# Mutations in a minibinder against the valyl-tRNA synthetase modifier

The target is the valyl-tRNA synthetase modifier: MIVSCSVFADSNSDVIDFKRMTESTCFNPANHEAQELCEKSIKIMLLNATGIGYSEAACTAKALKDKDKCKKTSEEYMKLMRYGFTYK

The starting binder is: DNPNLVLLGLVVELIIDIGKLLMAAGAAPSVIAGHRKFMEDFIKGFENVIDELEDLLDRPTDKTVRRITKNTLKALRSFVKLMKKEAKAIFDN

Predicted structure:
Amino acid sequence: MIVSCSVFADSNSDVIDFKRMTESTCFNPANHEAQELCEKSIKIMLLNATGIGYSEAACTAKALKDKDKCKKTSEEYMKLMRYGFTYK
Amino acid sequence: DNPNLVLLGLVVELIIDIGKLLMAAGAAPSVIAGHRKFMEDFIKGFENVIDELEDLLDRPTDKTVRRITKNTLKALRSFVKLMKKEAKAIFDN
């Protein structure tokens, strides 16, 4: 039974578009190459965030027993989460 | 110094250490396979960025963009080389 087949802008259209987000953040019509460098820097930041989250999950699951590294990982994880939740 | 690259060094070290510890602990094969896939995908993400930055250097660019791009490439290549070496040592014995 098909309940709904088209809901776009309201309840079911909020798909994260990393390309669009990155391009709007780095927009620089005066220097296209600087814009491209900014966009690649954002890709590196996203990969960093992915790696931090993955490493924190491994620490939580006790796969990594080195308490100093897990303390450091949790510190970086919390910095990332706090930065993401701060309102600007 | 570029904080993005400093943080990447820490992340690379952590991911490698997780792989070593999973193997040493005799983790379940599905967990080991999952970590191996994560490392491979992570490396591929940075290889794509490297390719894109190399393309950027093939075009005329201002000196500041060129300098930052070259410095970024040097670091990324070093990290990718390290991750590939360690992944091989961990998984391919």

All structures and binding effects here are computed, and only experiments could confirm them.

## Leu21Val

Should the Leu21Val variant bind worse than the starting binder, our first template? No, it is predicted to bind about as well. Leu21, on the binder's first helix, rests against target Leu64, while the shorter valine only grazes target Ala63. Binder Ile18 gains a contact with target Tyr54, which may offset the loss. The template keeps leucine.

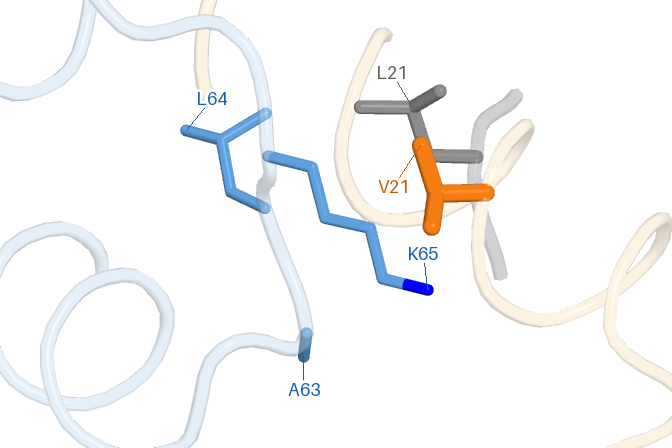
Leu21Val near target Ala63, Leu64 and Lys65, with the old side chain gray, the new one orange and target residues blue. Throughout, dashed lines are the polar contacts of just the one model drawn; the discussion ignores those that don't recur across predictions.

## Val11Glu and Arg59Leu

What do Val11Glu and Arg59Leu together do to binding? They weaken it in the prediction, and both are dropped. Val11, on the first helix, lies against target Gly51 and Ile52, and Arg59, on the second, forms a salt bridge with target Glu36. The variant cannot be placed reliably on the target, so we can only infer a cause: a charge pushed into a nonpolar patch, a lost salt bridge, or both.

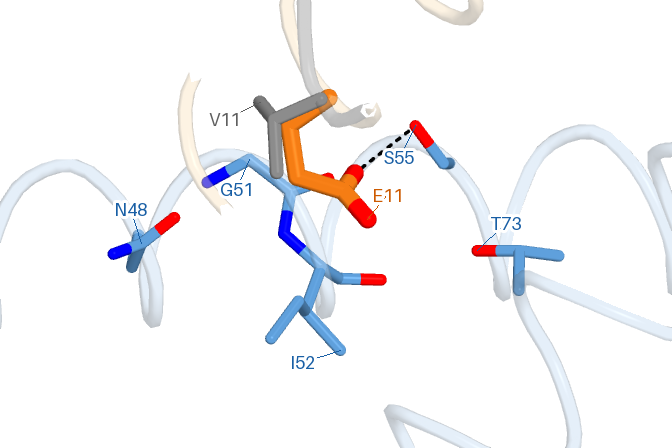
Val11Glu among target Asn48, Gly51, Ile52, Ser55 and Thr73.

## Leu8Phe and Glu13Arg

Would you call Leu8Phe with Glu13Arg beneficial, detrimental or neutral? Detrimental, by the computed result, so the template stands. On the first helix, Leu8 just brushes target Asn48, and Glu13 does the same with target Lys69. One mutation adds bulk and the other puts a positive charge near a lysine, but without a dependable structure we cannot blame either.

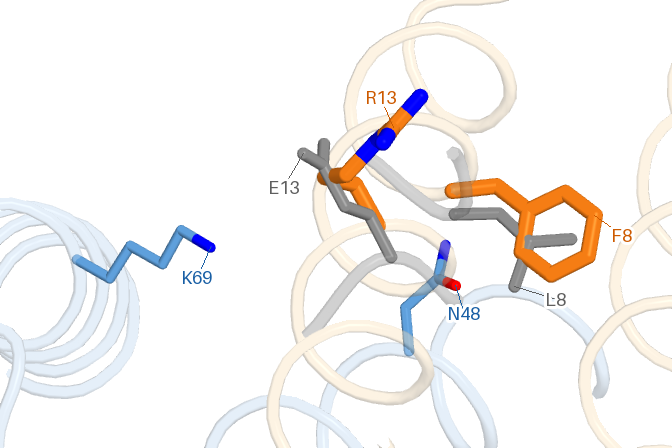
Leu8Phe and Glu13Arg with target Asn48 and Lys69.

## Ile15Thr

Is Ile15Thr harmful or helpful to the complex? It is predicted to be harmful, and isoleucine stays. This first-helix residue has only faint contact with target Gly51 and Ser55. Threonine is smaller and more polar, but the variant's placement is uncertain, and such light contacts do not explain the loss.

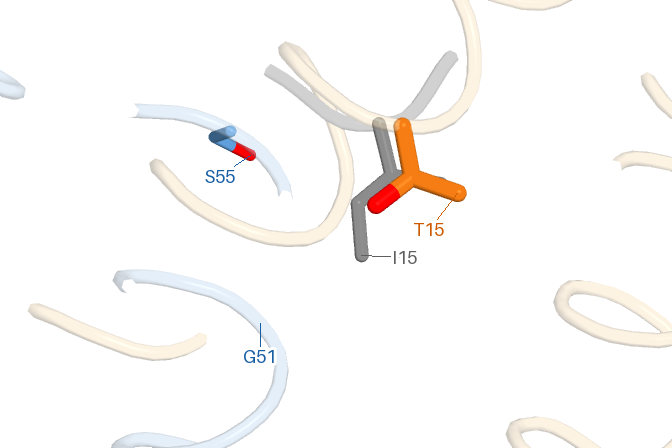
Ile15Thr beside target Gly51 and Ser55.

## Glu13Gln

Should we expect Glu13Gln to bind worse than the template? Yes, predicted binding is weaker, so we keep glutamate. Glutamine has a similar shape but lacks the negative charge near target Lys69. That contact is marginal to begin with, and the variant gives no trustworthy complex, so the cause remains open.

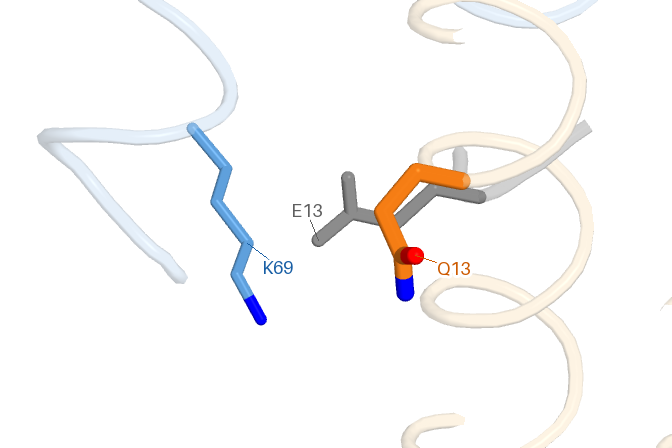
Glu13Gln beside target Lys69.

## Ile15Ala and Leu56Phe

How does binding respond to Ile15Ala with Leu56Phe? It is predicted to weaken greatly, and neither mutation is kept. Alanine shortens a side chain near target Gly51 and Ser55. Phenylalanine enlarges one on the second helix, where Leu56 fits against target Glu33, Glu36 and Leu37. A cavity or crowding could be responsible, but there is no reliable structure to check.

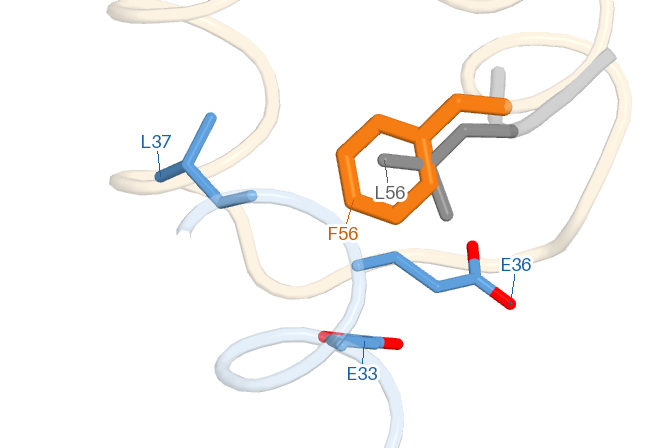
Leu56Phe with target Glu33, Glu36 and Leu37.

## Pro60Ala

Which word fits Pro60Ala: beneficial, detrimental or neutral? Beneficial, in the prediction, and this variant becomes the template. Position 60 lies in the binder's loop between the second and third helices, and it hardly touches target Glu33 as either residue.

Look instead at its neighbors. Binder Thr61 and Leu56 stop packing against target Glu33, while binder Thr61 and Asp62 gain hydrogen bonds to it, both using their backbones. Proline restricts backbone geometry, so removing it plausibly lets the loop settle around the glutamate.

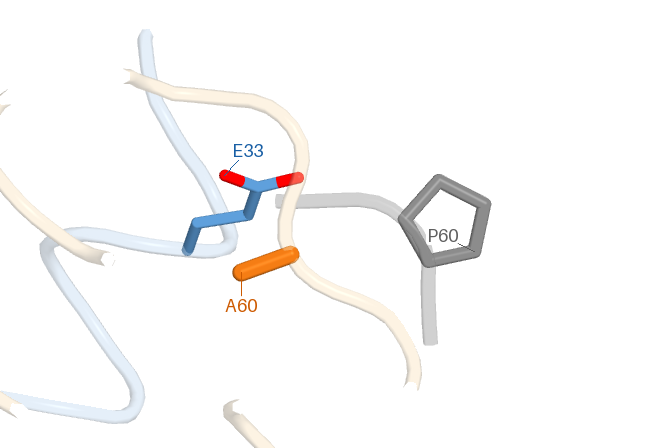
Pro60Ala beside target Glu33.

## Glu13Gln on the Ala60 template

Does Glu13Gln help or harm this template? Neither: its computed effect is roughly neutral, and it is not adopted. Here neither side chain holds a lasting contact with the target, although binder Asn4 loses contacts with target Ser41 and Met45. The same mutation is unfavorable in the starting binder, so a result on one template need not transfer to another.

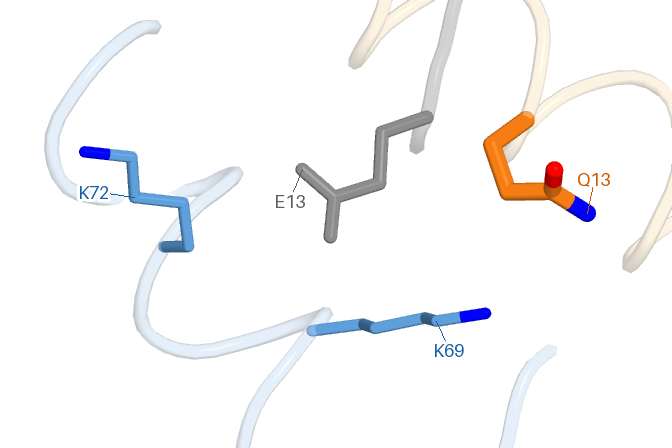
Glu13Gln with target Lys69 and Lys72.

## Phe42Val and Ala60Asn

Would a variant with Phe42Val and Ala60Asn bind worse than the template? Yes, it is predicted to bind far worse, and we set it aside. Phe42, on the second helix, leans on target Leu47, while loop residue Ala60 only skims target Glu33. Losing the large ring may leave nonpolar surface uncovered, but the variant's placement is unreliable and the loop mutation could also contribute.

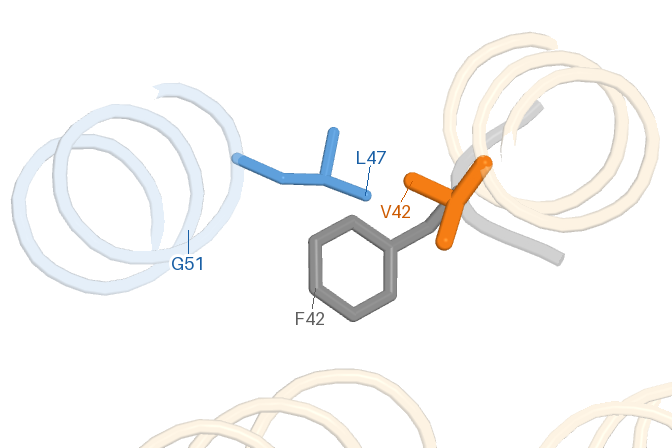
Phe42Val near target Leu47 and Gly51.

## Ile18Met

What does Ile18Met do to binding? Nothing notable; predicted binding holds steady, and isoleucine remains. From the first helix, Ile18 meets target Ser55, Ala58 and Leu64. Methionine keeps the latter two and exchanges Ser55 for Tyr54, suggesting that another nonpolar side chain of similar size can serve this patch.

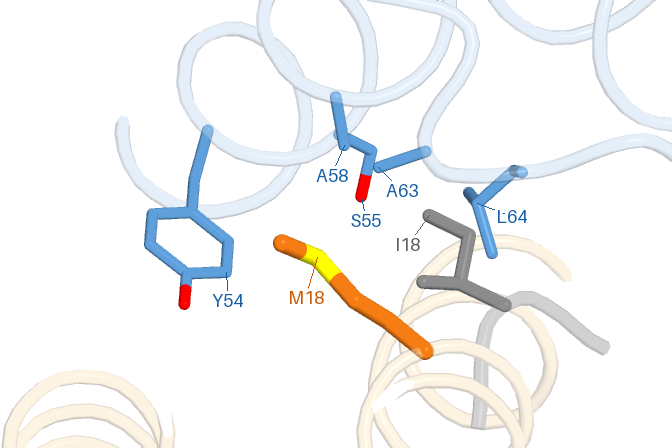
Ile18Met among target Tyr54, Ser55, Ala58 and Leu64.

## Leu21Asp

Is Leu21Asp beneficial, detrimental or neutral? Strongly beneficial, according to the prediction, and it joins the template. Leucine lies against target Leu64, whereas aspartate contacts target Lys65 and hydrogen bonds to its backbone.

These target residues lie in a loop, where backbone groups can be free to take a partner. A short carboxylate is well suited to accepting such a bond, and the lysine's positive charge may help. Valine offers neither interaction, which fits its neutral result at this position.

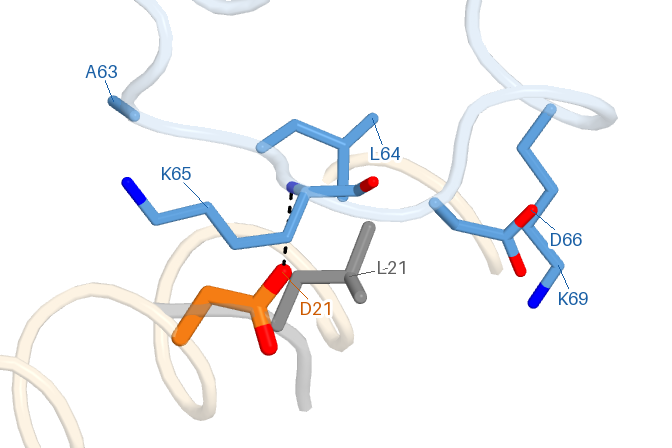
Leu21Asp with target Ala63, Leu64, Lys65, Asp66 and Lys69.

## Leu14Asn and His35Met

Are Leu14Asn and His35Met together harmful or helpful? Harmful, as modelled, so the template is unchanged. First-helix Leu14 sits against target Ser55, Lys69 and Thr73. Asparagine hydrogen bonds to Ser55 and Thr73 and reaches target Leu64, but leaves Lys69. On the second helix, methionine keeps His35's packing against target Tyr54 without its hydrogen bond. The new bonds may not repay the cost of burying an amide, or the lost bond may matter more.

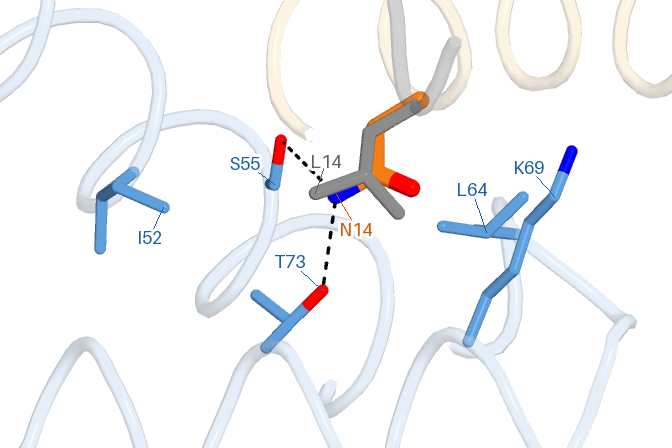
Leu14Asn among target Ser55, Leu64, Lys69 and Thr73.

## Arg59Lys

Should Arg59Lys bind worse than the template? No, it is expected to bind about the same, and arginine stays. Lysine preserves the salt bridge to target Glu36, and binder Ala60 gains firmer contact with target Glu33. Either positive side chain appears to suffice.

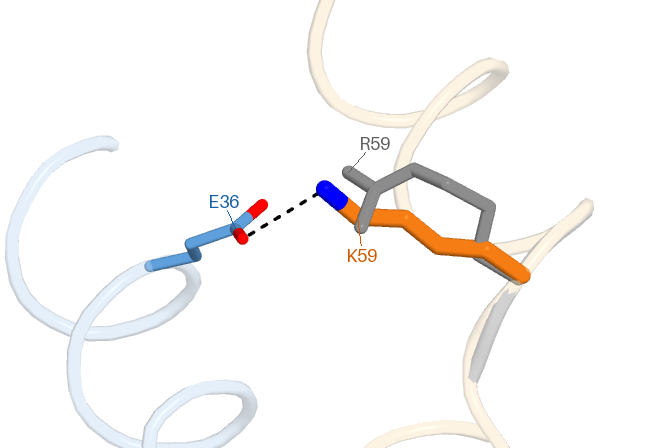
Arg59Lys beside target Glu36.

## Leu7Arg and Leu10Phe

What happens to binding with Leu7Arg and Leu10Phe, both on the first helix? Little changes in the prediction, and the pair is not kept. Leu7 touches target Asn48, Ile52 and Glu76. Arginine trades that packing for a salt bridge to Glu76, but comes close to the like charge of target Lys79. Phe10 meets target Lys72, as leucine does. Gains and losses may simply cancel.

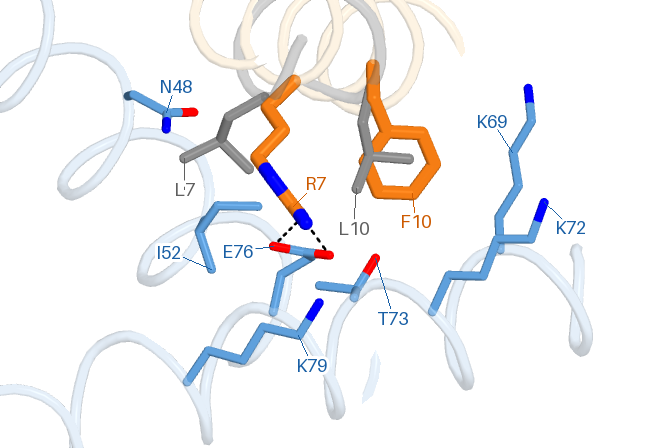
Leu7Arg and Leu10Phe with target Asn48, Ile52, Lys72, Glu76 and Lys79.

## Ile15Ser

How would you class Ile15Ser: beneficial, detrimental or neutral? Neutral, by computation, so the template holds. Serine gives up a faint contact with target Ser55, and packing shifts elsewhere, with binder Phe38 leaving target Thr50 and binder Phe42 reaching target Gly51. Despite the threonine result on the starting binder, a small polar residue is tolerated here; the contacts do not explain the difference.

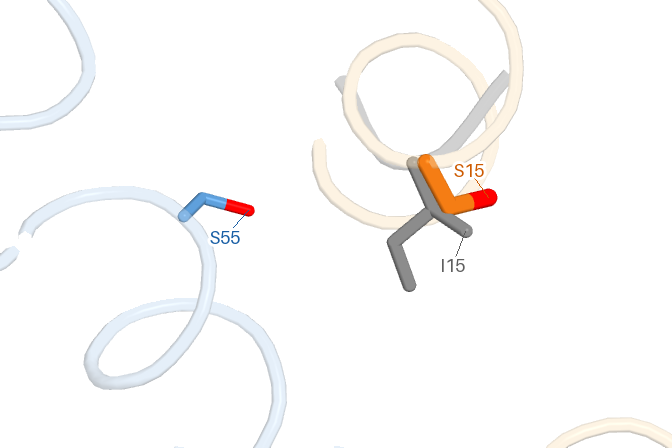
Ile15Ser beside target Ser55.

## Leu14Thr and Arg59Lys

Do Leu14Thr and Arg59Lys help or harm the complex? Neither; the predicted effect is roughly neutral, and we retain the template. Threonine keeps Leu14's contact with target Lys69 but loses target Ser55 and Thr73, while Lys59 maintains the bridge to target Glu36. Since Arg59Lys alone is neutral, threonine probably costs little.

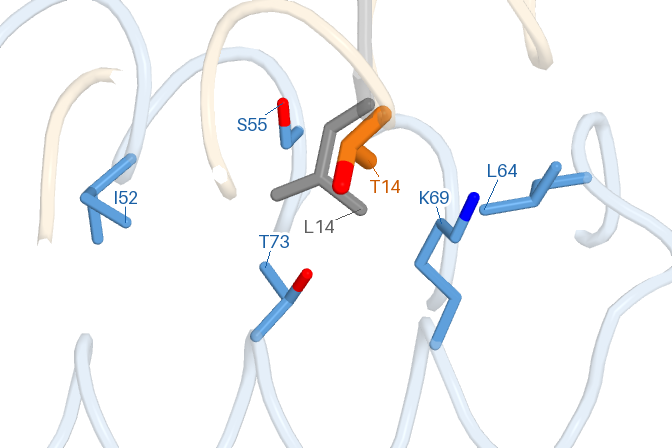
Leu14Thr among target Ser55, Leu64, Lys69 and Thr73.

## Leu10Phe and Leu14Thr

Should Leu10Phe with Leu14Thr bind worse than the template? No, it is predicted to bind better, and both mutations are carried forward. Where Leu10 meets only target Lys72, Phe10 spreads across target Lys69, Lys72 and Thr73. Thr14 again keeps just Lys69.

These binder positions are about one helical turn apart, so the smaller threonine may make room for the ring to lie along the lysines' hydrocarbon stems. Each mutation also appears in a neutral pair, which suggests cooperation, although neither is tested alone.

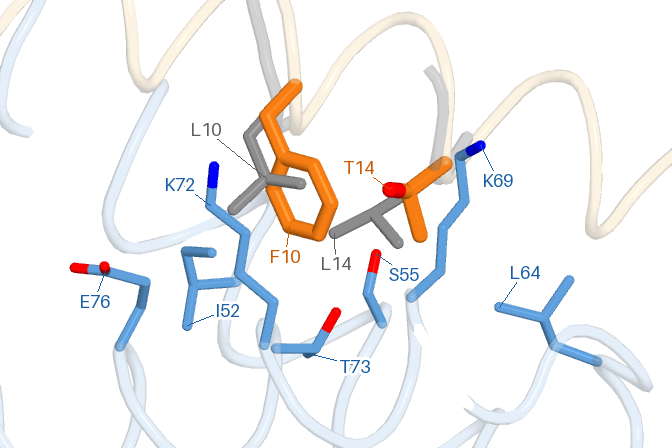
Leu10Phe and Leu14Thr with target Ser55, Lys69, Lys72 and Thr73.

## Leu56Ser

What does Leu56Ser do to binding? Modelled binding stays level, and leucine is retained. Leu56 nestles against target Glu36 and Leu37, whereas serine hydrogen bonds to Glu36. Elsewhere, binder Leu8 gains contact with target Leu47, and binder Asp62 loses its hydrogen bond to target Asn31. The new polar contact may roughly replace the lost packing.

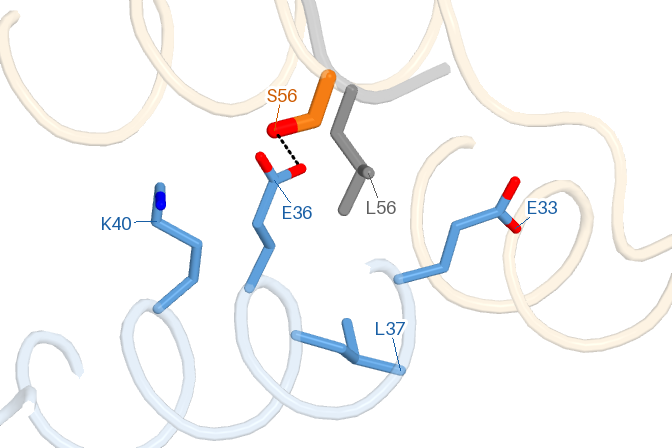
Leu56Ser near target Glu33, Glu36, Leu37 and Lys40.

## Leu7Gln and Ala60Tyr

Is Leu7Gln with Ala60Tyr beneficial, detrimental or neutral? Detrimental, in the prediction, so neither enters the template. Gln7 hydrogen bonds to target Asn48 and Glu76, which leucine only rests against. Tyr60 goes beyond alanine's light touch, pressing on target Glu33 and hydrogen bonding to target Glu36. However, binder Asn4 and Leu8 each lose a hydrogen bond to target Asn48, and Asn4 leaves target Ile44. The displaced contacts may be worth more than the new ones.

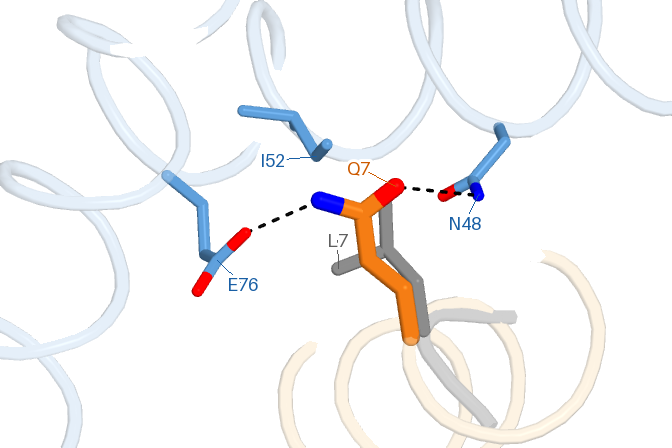
Leu7Gln with target Asn48, Ile52 and Glu76.

## Leu10Phe, Leu14Thr, Leu21Asp and Pro60Ala together

The best design overall carries these four mutations. It is predicted to bind far better than the starting binder, and its interface is modelled with confidence.

Its sequence is: DNPNLVLLGFVVETIIDIGKDLMAAGAAPSVIAGHRKFMEDFIKGFENVIDELEDLLDRATDKTVRRITKNTLKALRSFVKLMKKEAKAIFDN

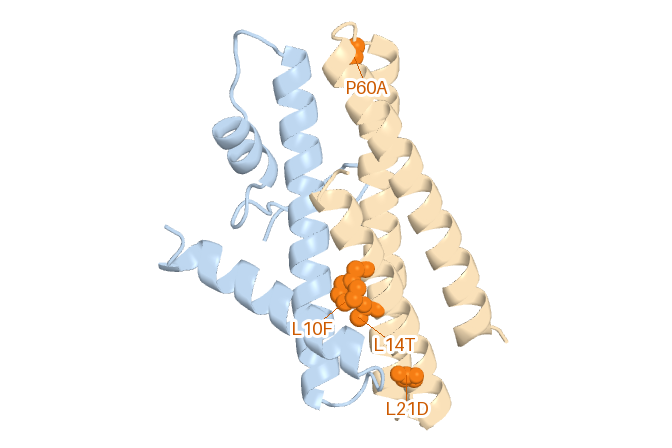
The whole final complex, with the target pale blue, the binder pale orange and the mutated side chains as orange spheres.

So what does this target want from a binder? The predictions favor aspartate at binder position 21 for the backbone of target Lys65, and phenylalanine at 10 paired with the smaller threonine at 14 beside target Lys69, Lys72 and Thr73. They also favor alanine over proline at 60, with the neighboring loop residues hydrogen bonding to target Glu33.

The favored design keeps a nonpolar center, with binder Val11, Ile18, Phe38, Phe42, Phe46 and Val49 along the target helix bearing Ile44, Leu47, Gly51 and Tyr54. Around it, binder Asn4 and His35 hydrogen bond to target Asn48 and Tyr54, and binder Asp17, Glu52 and Arg59 meet opposite charges. Most of these positions are not tested individually.

The predictions argue against shrinking Phe42, enlarging Leu56, charging Val11 or placing amides at 7 and 14, though each warning comes from a paired mutation. Positions 13 and 15 give mixed results across templates, so changes there call for a fresh check. Above all, they favor new hydrogen bonds that leave the surrounding interface largely intact.